Changing a minibinder against a KsgA/Dim1 methyltransferase

The target is a 16S ribosomal RNA methyltransferase of the KsgA/Dim1 family from Bordetella trematum.

Target sequence: MRISEHIHFYKELLRDPLAVSAIAPSAPGLATLMTAGVSPGNGLVMELGAGTGTLTRALLAKGVAESEIVLVESNPRFAALLRKQYAQSRIVEGDASKLPTLLHDVPRQIATVVSGLPLRSMPRRVIHNILDGAFRHLRPDGSFYQFTYGFKCPVPADTLHHLGLRAERVGRVILNAPPATVYRIELRR

Starting binder: MREFYRMLMRRFRRNAKWYIEFFVEAGDGGFSEEERSLTLAMIRTNIRLYYKSKRMLEKVIREEAQ

The two are predicted to dock like this:
Amino acid sequence: MRISEHIHFYKELLRDPLAVSAIAPSAPGLATLMTAGVSPGNGLVMELGAGTGTLTRALLAKGVAESEIVLVESNPRFAALLRKQYAQSRIVEGDASKLPTLLHDVPRQIATVVSGLPLRSMPRRVIHNILDGAFRHLRPDGSFYQFTYGFKCPVPADTLHHLGLRAERVGRVILNAPPATVYRIELRR
Amino acid sequence: MREFYRMLMRRFRRNAKWYIEFFVEAGDGGFSEEERSLTLAMIRTNIRLYYKSKRMLEKVIREEAQ
Repeated sequence: MRISEHIHFYKELLRDPLAVSAIAPSAPGLATLMTAGVSPGNGLVMELGAGTGTLTRALLAKGVAESEIVLVESNPRFAALLRKQYAQSRIVEGDASKLPTLLHDVPRQIATVVSGLPLRSMPRRVIHNILDGAFRHLRPDGSFYQFTYGFKCPVPADTLHHLGLRAERVGRVILNAPPATVYRIELRR
Repeated sequence: MREFYRMLMRRFRRNAKWYIEFFVEAGDGGFSEEERSLTLAMIRTNIRLYYKSKRMLEKVIREEAQ
């Protein structure tokens, strides 16, 4: 098979938007939905499960100051990388299910939480502790943004009820691999 | 080139599995008509691309055997 046949195959693939989504699963739409309630200068934004900083970069691109971002990451290697990269952000190395212990010295209420945690794969008790801890540090009008690689809200309905929370679907990104759904969780009114 | 097409086949098979699981989880009435249509289109696209990549791999293997 000639090199020109390989090039033709790839060029045809790139002409199809669905095929492009299948090979380049960039998620700009996901970051847009996850940061929908974020405004520069509106108070602290806390990111749970920051990892390599993909959502962190989206927050900065929206104009959120580095000093307004609190990054919670349990993996020591990712936490070390985040400290080097985001020197003005507060990096909290720890388990997000233990937020009250980790944040005992945080003096301001948080305006928004954005969570990259894989709640769908976590035990119900761990999910409960993450949400309970987050809402103890969120201001009363604050929002918790969560994505999932599934269709349904990853927080169990009885957990939402017990904690006095409600969840609304913000949107879905079908042209994402895997496809994702974003939920906004708030205190029930 | 073998490894390129093998990599594409693995990616498209994994993608198809994700979209099928997403479709099944949504169930009857869980999608808008547009969401359902796009999800089905992505299932078909990834399956088609899997087999297209497989044919390319088979051509490469045959020609390297000569």

All structures and binding changes described here are computed predictions, not experimental observations.

The first mutant changes the binder's Phe4 to Tyr and Phe22 to His, and it ranks far lower than the starting design, which serves as the reference. Phe4 originally rests against target Tyr10, while Phe22 lies among target Gly150, Phe151, Ile174 and Pro179. The mutant cannot be placed reliably on the target, so its contacts are unknown. A smaller, polar histidine may suit that greasy patch poorly, but either change could be responsible.

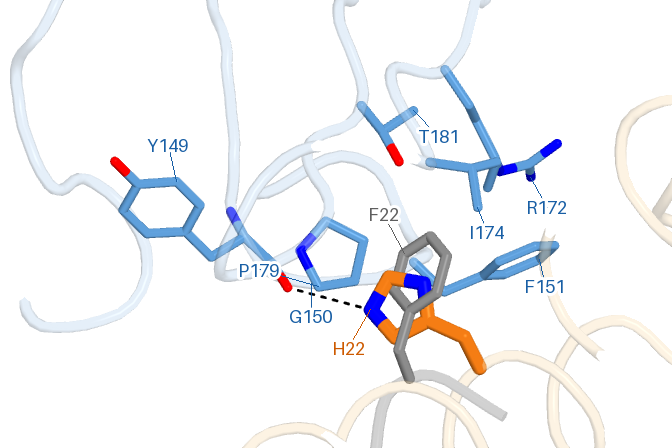
Phe22 to His near target Phe151, Ile174 and Pro179, with the old side chain gray, the new one orange and target residues blue. Each close-up shows one of several predicted models, with close polar atoms joined by dashes; some don't hold up in repeat predictions, and the text doesn't count them.

Changing binder Leu8 to Glu and Arg11 to His reduces predicted binding. In the reference, Leu8 touches target Phe9 and Arg11 lies along target Ile23. The mutant's placement is uncertain, though a carboxylate is plausibly a poor substitute for leucine beside an aromatic ring.

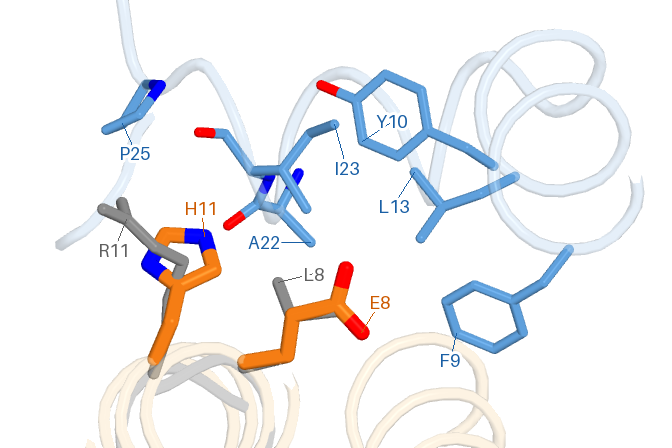
Leu8 to Glu and Arg11 to His, overlaid on the reference pose, near target Phe9, Tyr10 and Ile23.

With Ala26 to Gly and Phe31 to Leu, predicted binding is essentially unchanged. Glycine gives up most of alanine's contact with target Phe151. However, Leu31 keeps its predecessor's contact with that ring and also reaches target Arg172, which gains a hydrogen bond from the backbone of binder Gly30. Losses and gains may cancel, and the reference stays.

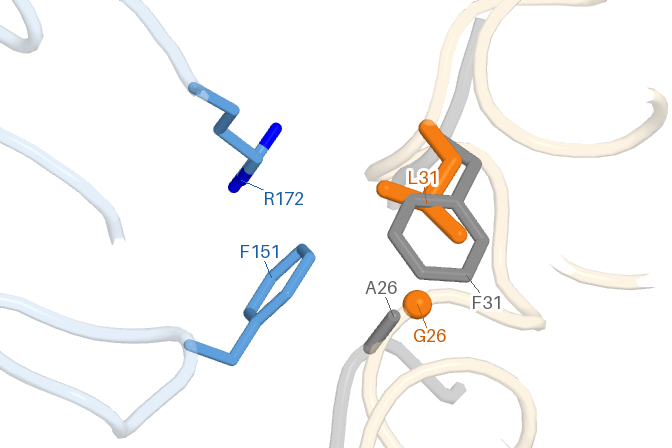
Ala26 to Gly and Phe31 to Leu beside target Phe151 and Arg172.

The mutant carrying Glu25 to Asp and Met42 to Leu ranks lower. Glu25, in the binder's first helix, forms a salt bridge with target Arg120 and a hydrogen bond to the backbone of target Phe151. Aspartate has the same charge but is one carbon shorter, and it makes neither. Leu42 keeps methionine's contacts with target Leu18 and Leu175 and adds Ile174, so the lost reach at position 25 is the likelier cause.

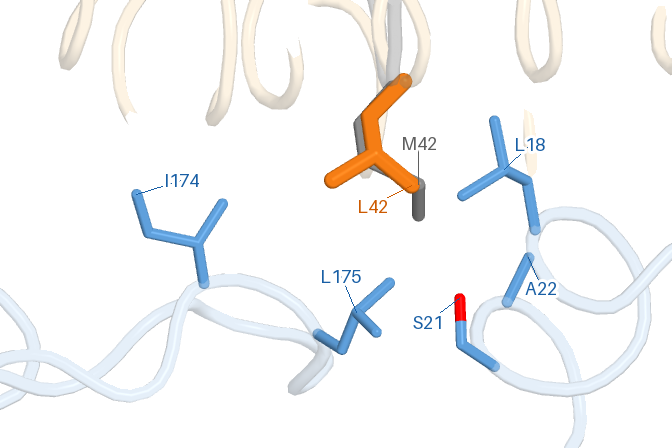
Met42 to Leu among target Leu18, Ile174 and Leu175.

Asn15 to Ile, Ala41 to Ile, Arg48 to Tyr and Val60 to Thr together give a mutant predicted to bind more weakly. Ile15 still touches target Ala22 but cannot make asparagine's hydrogen bond to its backbone. Tyr48 loses the salt bridge to target Asp16, and binder Lys52 loses its own to target Glu12. Ile41 gains contact with target Leu18, and Thr60 meets target His6 instead of Met1. The added nonpolar contact apparently fails to offset the polar losses.

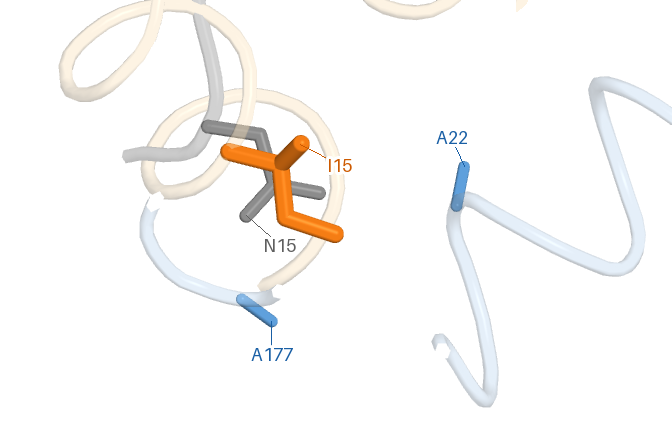
Asn15 to Ile near target Ala22 and Ala177.

Predicted binding falls with Leu8 to Phe and Ala41 to Pro, and no dependable pose emerges. Phenylalanine may crowd the space beside target Phe9. Ala41 only grazes target Leu18, but it sits within the binder's second helix, which proline could distort because it lacks a backbone amide hydrogen.

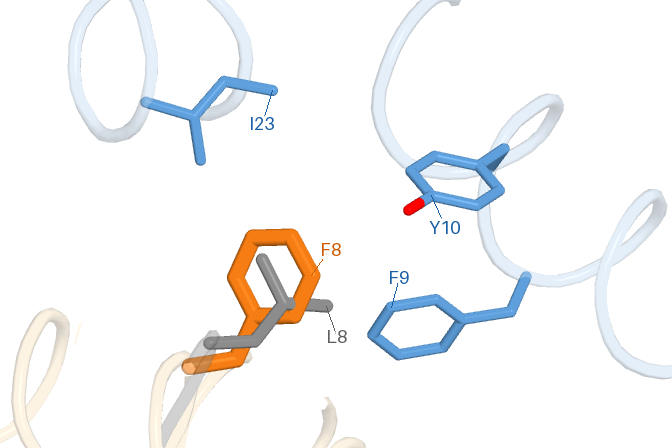
Leu8 to Phe near target Phe9, Tyr10 and Ile23.

A mutant combining Met1 to Gln, Arg11 to Leu, Tyr19 to His and Lys52 to Trp ranks about level with the reference and is not kept. Leu11 preserves contact with target Ile23, and His19 preserves tyrosine's hydrogen bonds to the backbone of target Ile174 and Asn176. Trp52 replaces the salt bridge to target Glu12 with a hydrogen bond and reaches target His8. Gln1 trades contact with target His6 for a backbone hydrogen bond to target Glu5, while binder Tyr5 also lets go of His6. Much of the chemistry survives in another form, which may explain the tie.

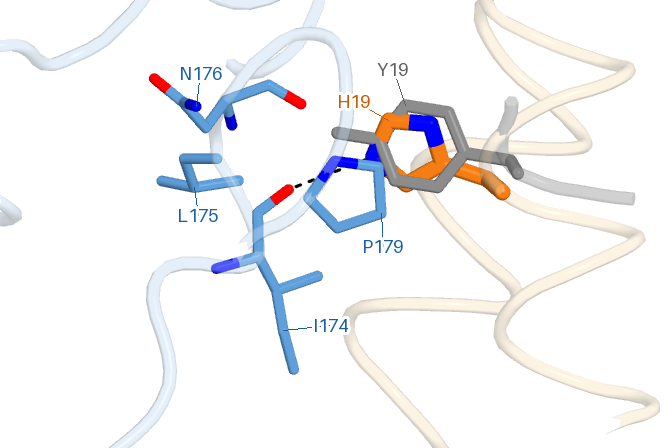
Tyr19 to His beside target Ile174, Asn176 and Pro179.

Trp18 to Leu, Phe31 to Leu, Leu49 to Phe and Glu63 to Trp improve predicted binding, and this mutant becomes the reference. In the second helix, Leu49 touched only target Ala19, whereas the broader phenylalanine also covers Glu12, Leu13 and Asp16. Leu18 keeps target Pro178 but loses Ala177, Leu31 stays against target Phe151, and Trp63 touches target Met1 without glutamate's hydrogen bond. The wider coverage by Phe49 is an attractive explanation, although no mutant tests it alone.

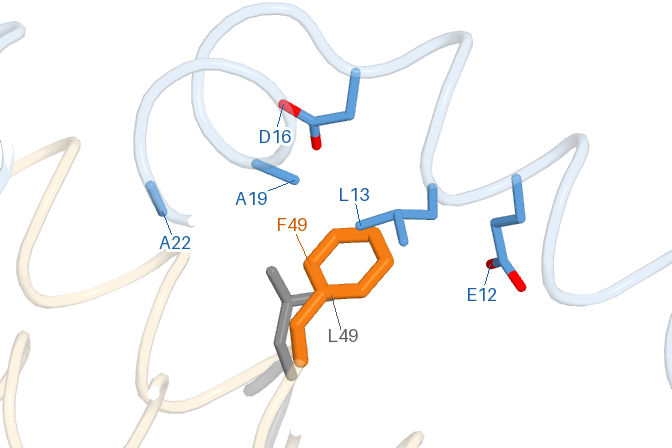
Leu49 to Phe among target Glu12, Leu13, Asp16 and Ala19.

With Met1 to Ser and Gly30 to Trp, the design is predicted to bind more tightly, and both changes are carried forward. Gly30, in the loop between the binder's helices, has no side chain to offer. Tryptophan lays a large ring against target Phe151 and Lys152, while its backbone hydrogen-bonds to target Arg172. Ser1 gives up contact with target His6, so the new loop contacts probably account for the gain.

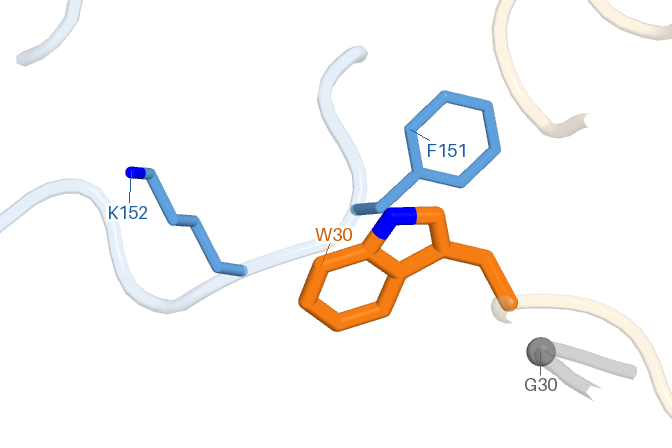
Gly30 to Trp beside target Phe151 and Lys152.

Changing Phe12 to Glu, Leu38 to Ala, Ala41 to Leu and Arg48 to Met sharply reduces predicted binding and leaves the pose unresolved. In the reference, Phe12 covers target Ala22 and Ile23, Leu38 meets target Ile174 and Leu175, and Arg48 pairs with target Asp16. Putting charge on one nonpolar patch, trimming contact with another and removing a salt bridge could each be costly.

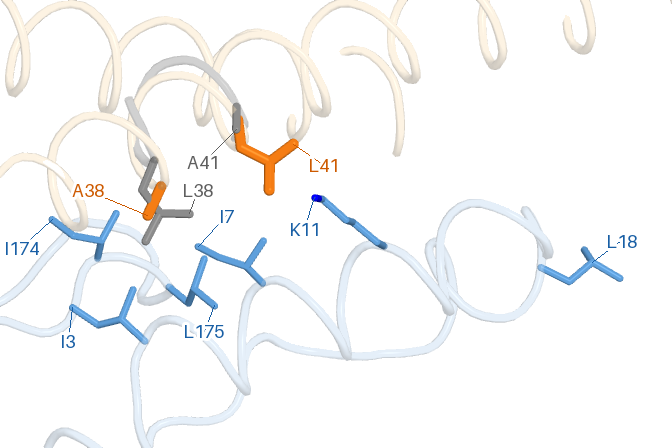
Leu38 to Ala and Ala41 to Leu near target Leu18, Ile174 and Leu175.

The pair Arg11 to Glu and Phe12 to Leu ranks far lower. Arg11, which in this reference touches target Ile23 and hydrogen-bonds to the backbone of target Ala22, gives way to a glutamate with no lasting contact. Leu12 only brushes the same residues. Since leucine was tolerated at position 11 in an earlier mutant, a missing positive charge seems a less likely cause than lost coverage or the new negative charge.

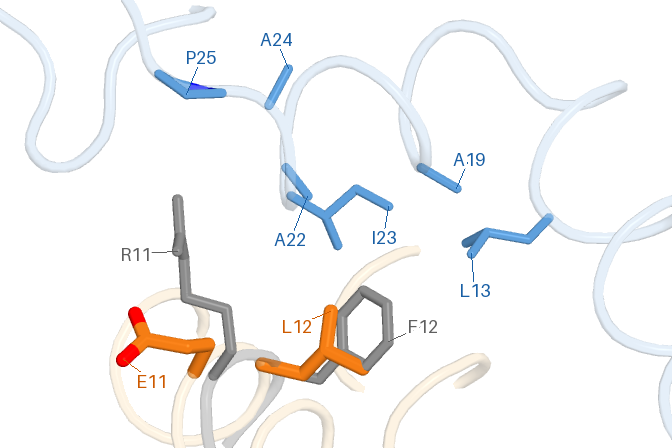
Arg11 to Glu and Phe12 to Leu near target Ala22 and Ile23.

Trp30 to Tyr, Ala41 to Leu, Phe49 to Tyr and Met56 to Phe yield weaker predicted binding. Tyr30 no longer reaches target Lys152. Tyr49 gains a hydrogen bond to target Asp16 but loses Glu12, and Phe56 keeps target Glu5 and Phe9 while losing Met1 and His6. Leu41 adds contact with target Leu18, yet these rings seem to fit their sites less fully than the side chains they replace.

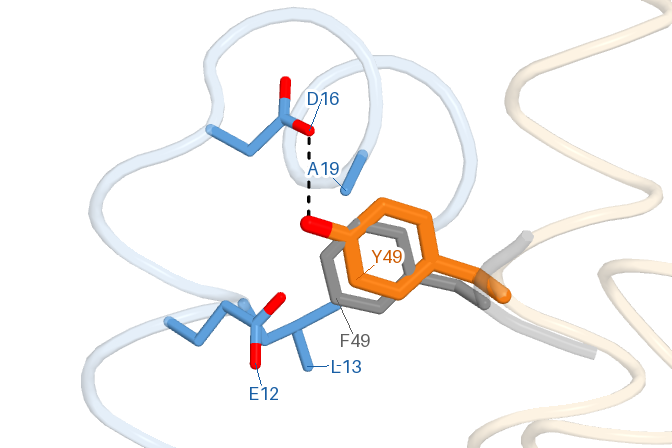
Phe49 to Tyr among target Glu12, Leu13, Asp16 and Ala19.

Predicted binding drops steeply for Phe12 to Leu, Arg14 to Gln, Glu25 to Asn and Leu38 to Gly, and the mutant has no trustworthy placement. Arg14 scarcely reaches target Ala177, and Glu25 rests against target Phe151. The stronger suspects are the reduced cover over target Ala22 and Ile23, and the glycine, which removes the side chain facing target Ile174 and Leu175 and may loosen the helix.

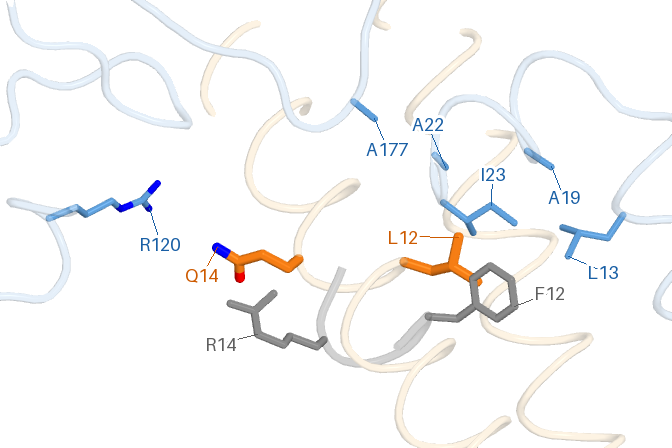
Phe12 to Leu and Arg14 to Gln near target Ala22, Ile23 and Ala177.

The mutant with Tyr5 to Trp, Tyr19 to Met, Glu35 to Asp and Leu38 to Ile ranks much lower, again without a reliable pose. Methionine cannot reproduce Tyr19's hydrogen bonds to the target backbone, and aspartate may fall short of target Arg169 and Arg172, both salt-bridged by Glu35. Tyr5's hydrogen bond to target His6 and Leu38's fit are also at risk, so no single change can be blamed.

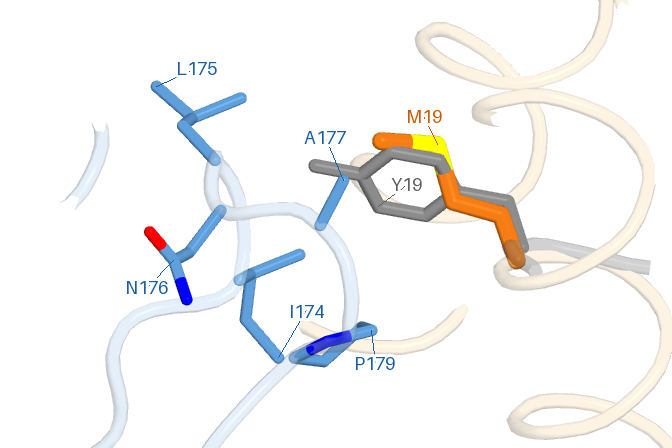
Tyr19 to Met beside target Ile174, Asn176 and Pro179.

Tyr19 to His and Met42 to Tyr produce a mutant that ranks higher and becomes the reference. His19 retains the hydrogen bonds to the backbone of target Ile174 and Asn176 and the contact with Pro179, though it covers less nonpolar surface. Tyr42 touches target Leu18, Ala22 and Leu175, just as methionine did. Its ring may fill that space better, but the contacts alone do not explain the gain.

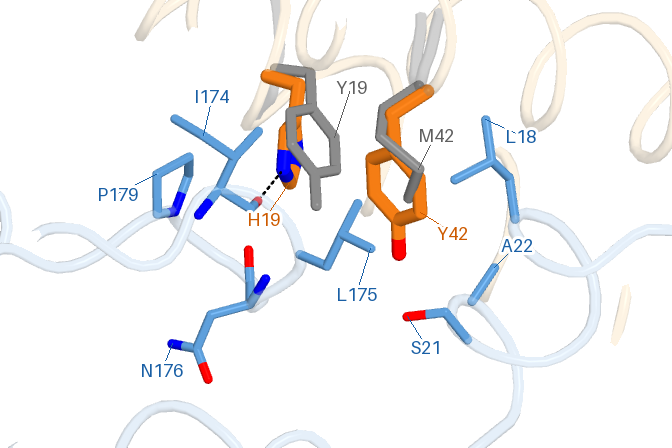
Tyr19 to His and Met42 to Tyr near target Leu18, Ala22, Ile174, Leu175 and Asn176.

This last reference is the best design overall and ranks far higher than the start, with a confidently predicted interface. It carries Met1 to Ser, Trp18 to Leu, Tyr19 to His, Gly30 to Trp, Phe31 to Leu, Met42 to Tyr, Leu49 to Phe and Glu63 to Trp.

Final binder: SREFYRMLMRRFRRNAKLHIEFFVEAGDGWLSEEERSLTLAYIRTNIRFYYKSKRMLEKVIRWEAQ

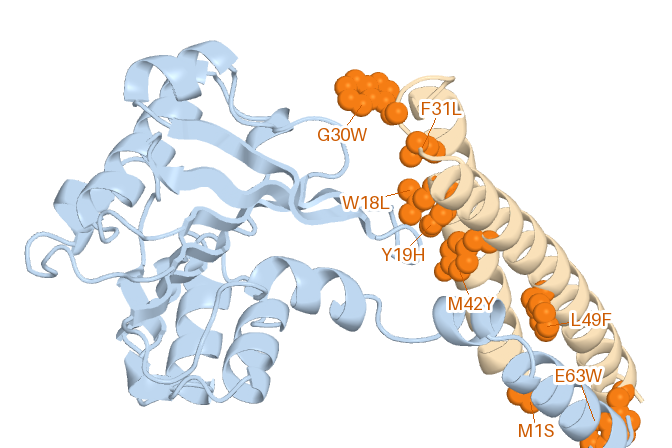
The whole final complex, with the target pale blue, the binder pale orange and side chains that differ from the start as orange spheres.

Against this target, the predictions favor broad aromatic cover of nonpolar patches: binder Phe12 over target Ala22 and Ile23, Phe22 and Trp30 around target Phe151, Tyr42 by target Leu18 and Leu175, and Phe49 over target Leu13 and Ala19. They also favor keeping binder Leu8 against target Phe9, Leu38 against target Ile174 and Leu175, and Met56 along the start of the target chain.

The favored polar contacts need reach and a matching partner. Binder Glu25 pairs with target Arg120, Glu35 with target Arg169 and Arg172, and Arg48 with target Asp16, while Asn15 and a histidine or tyrosine at position 19 hydrogen-bond to the target backbone.

The predictions argue against acidic residues at binder positions 8, 11 and 12, shrinking Phe12 or Leu38, shortening the glutamates, and placing proline or glycine in the second helix. Enlarging Ala41 never appears in an improved mutant. Because every mutant combines changes, each of these preferences remains an inference.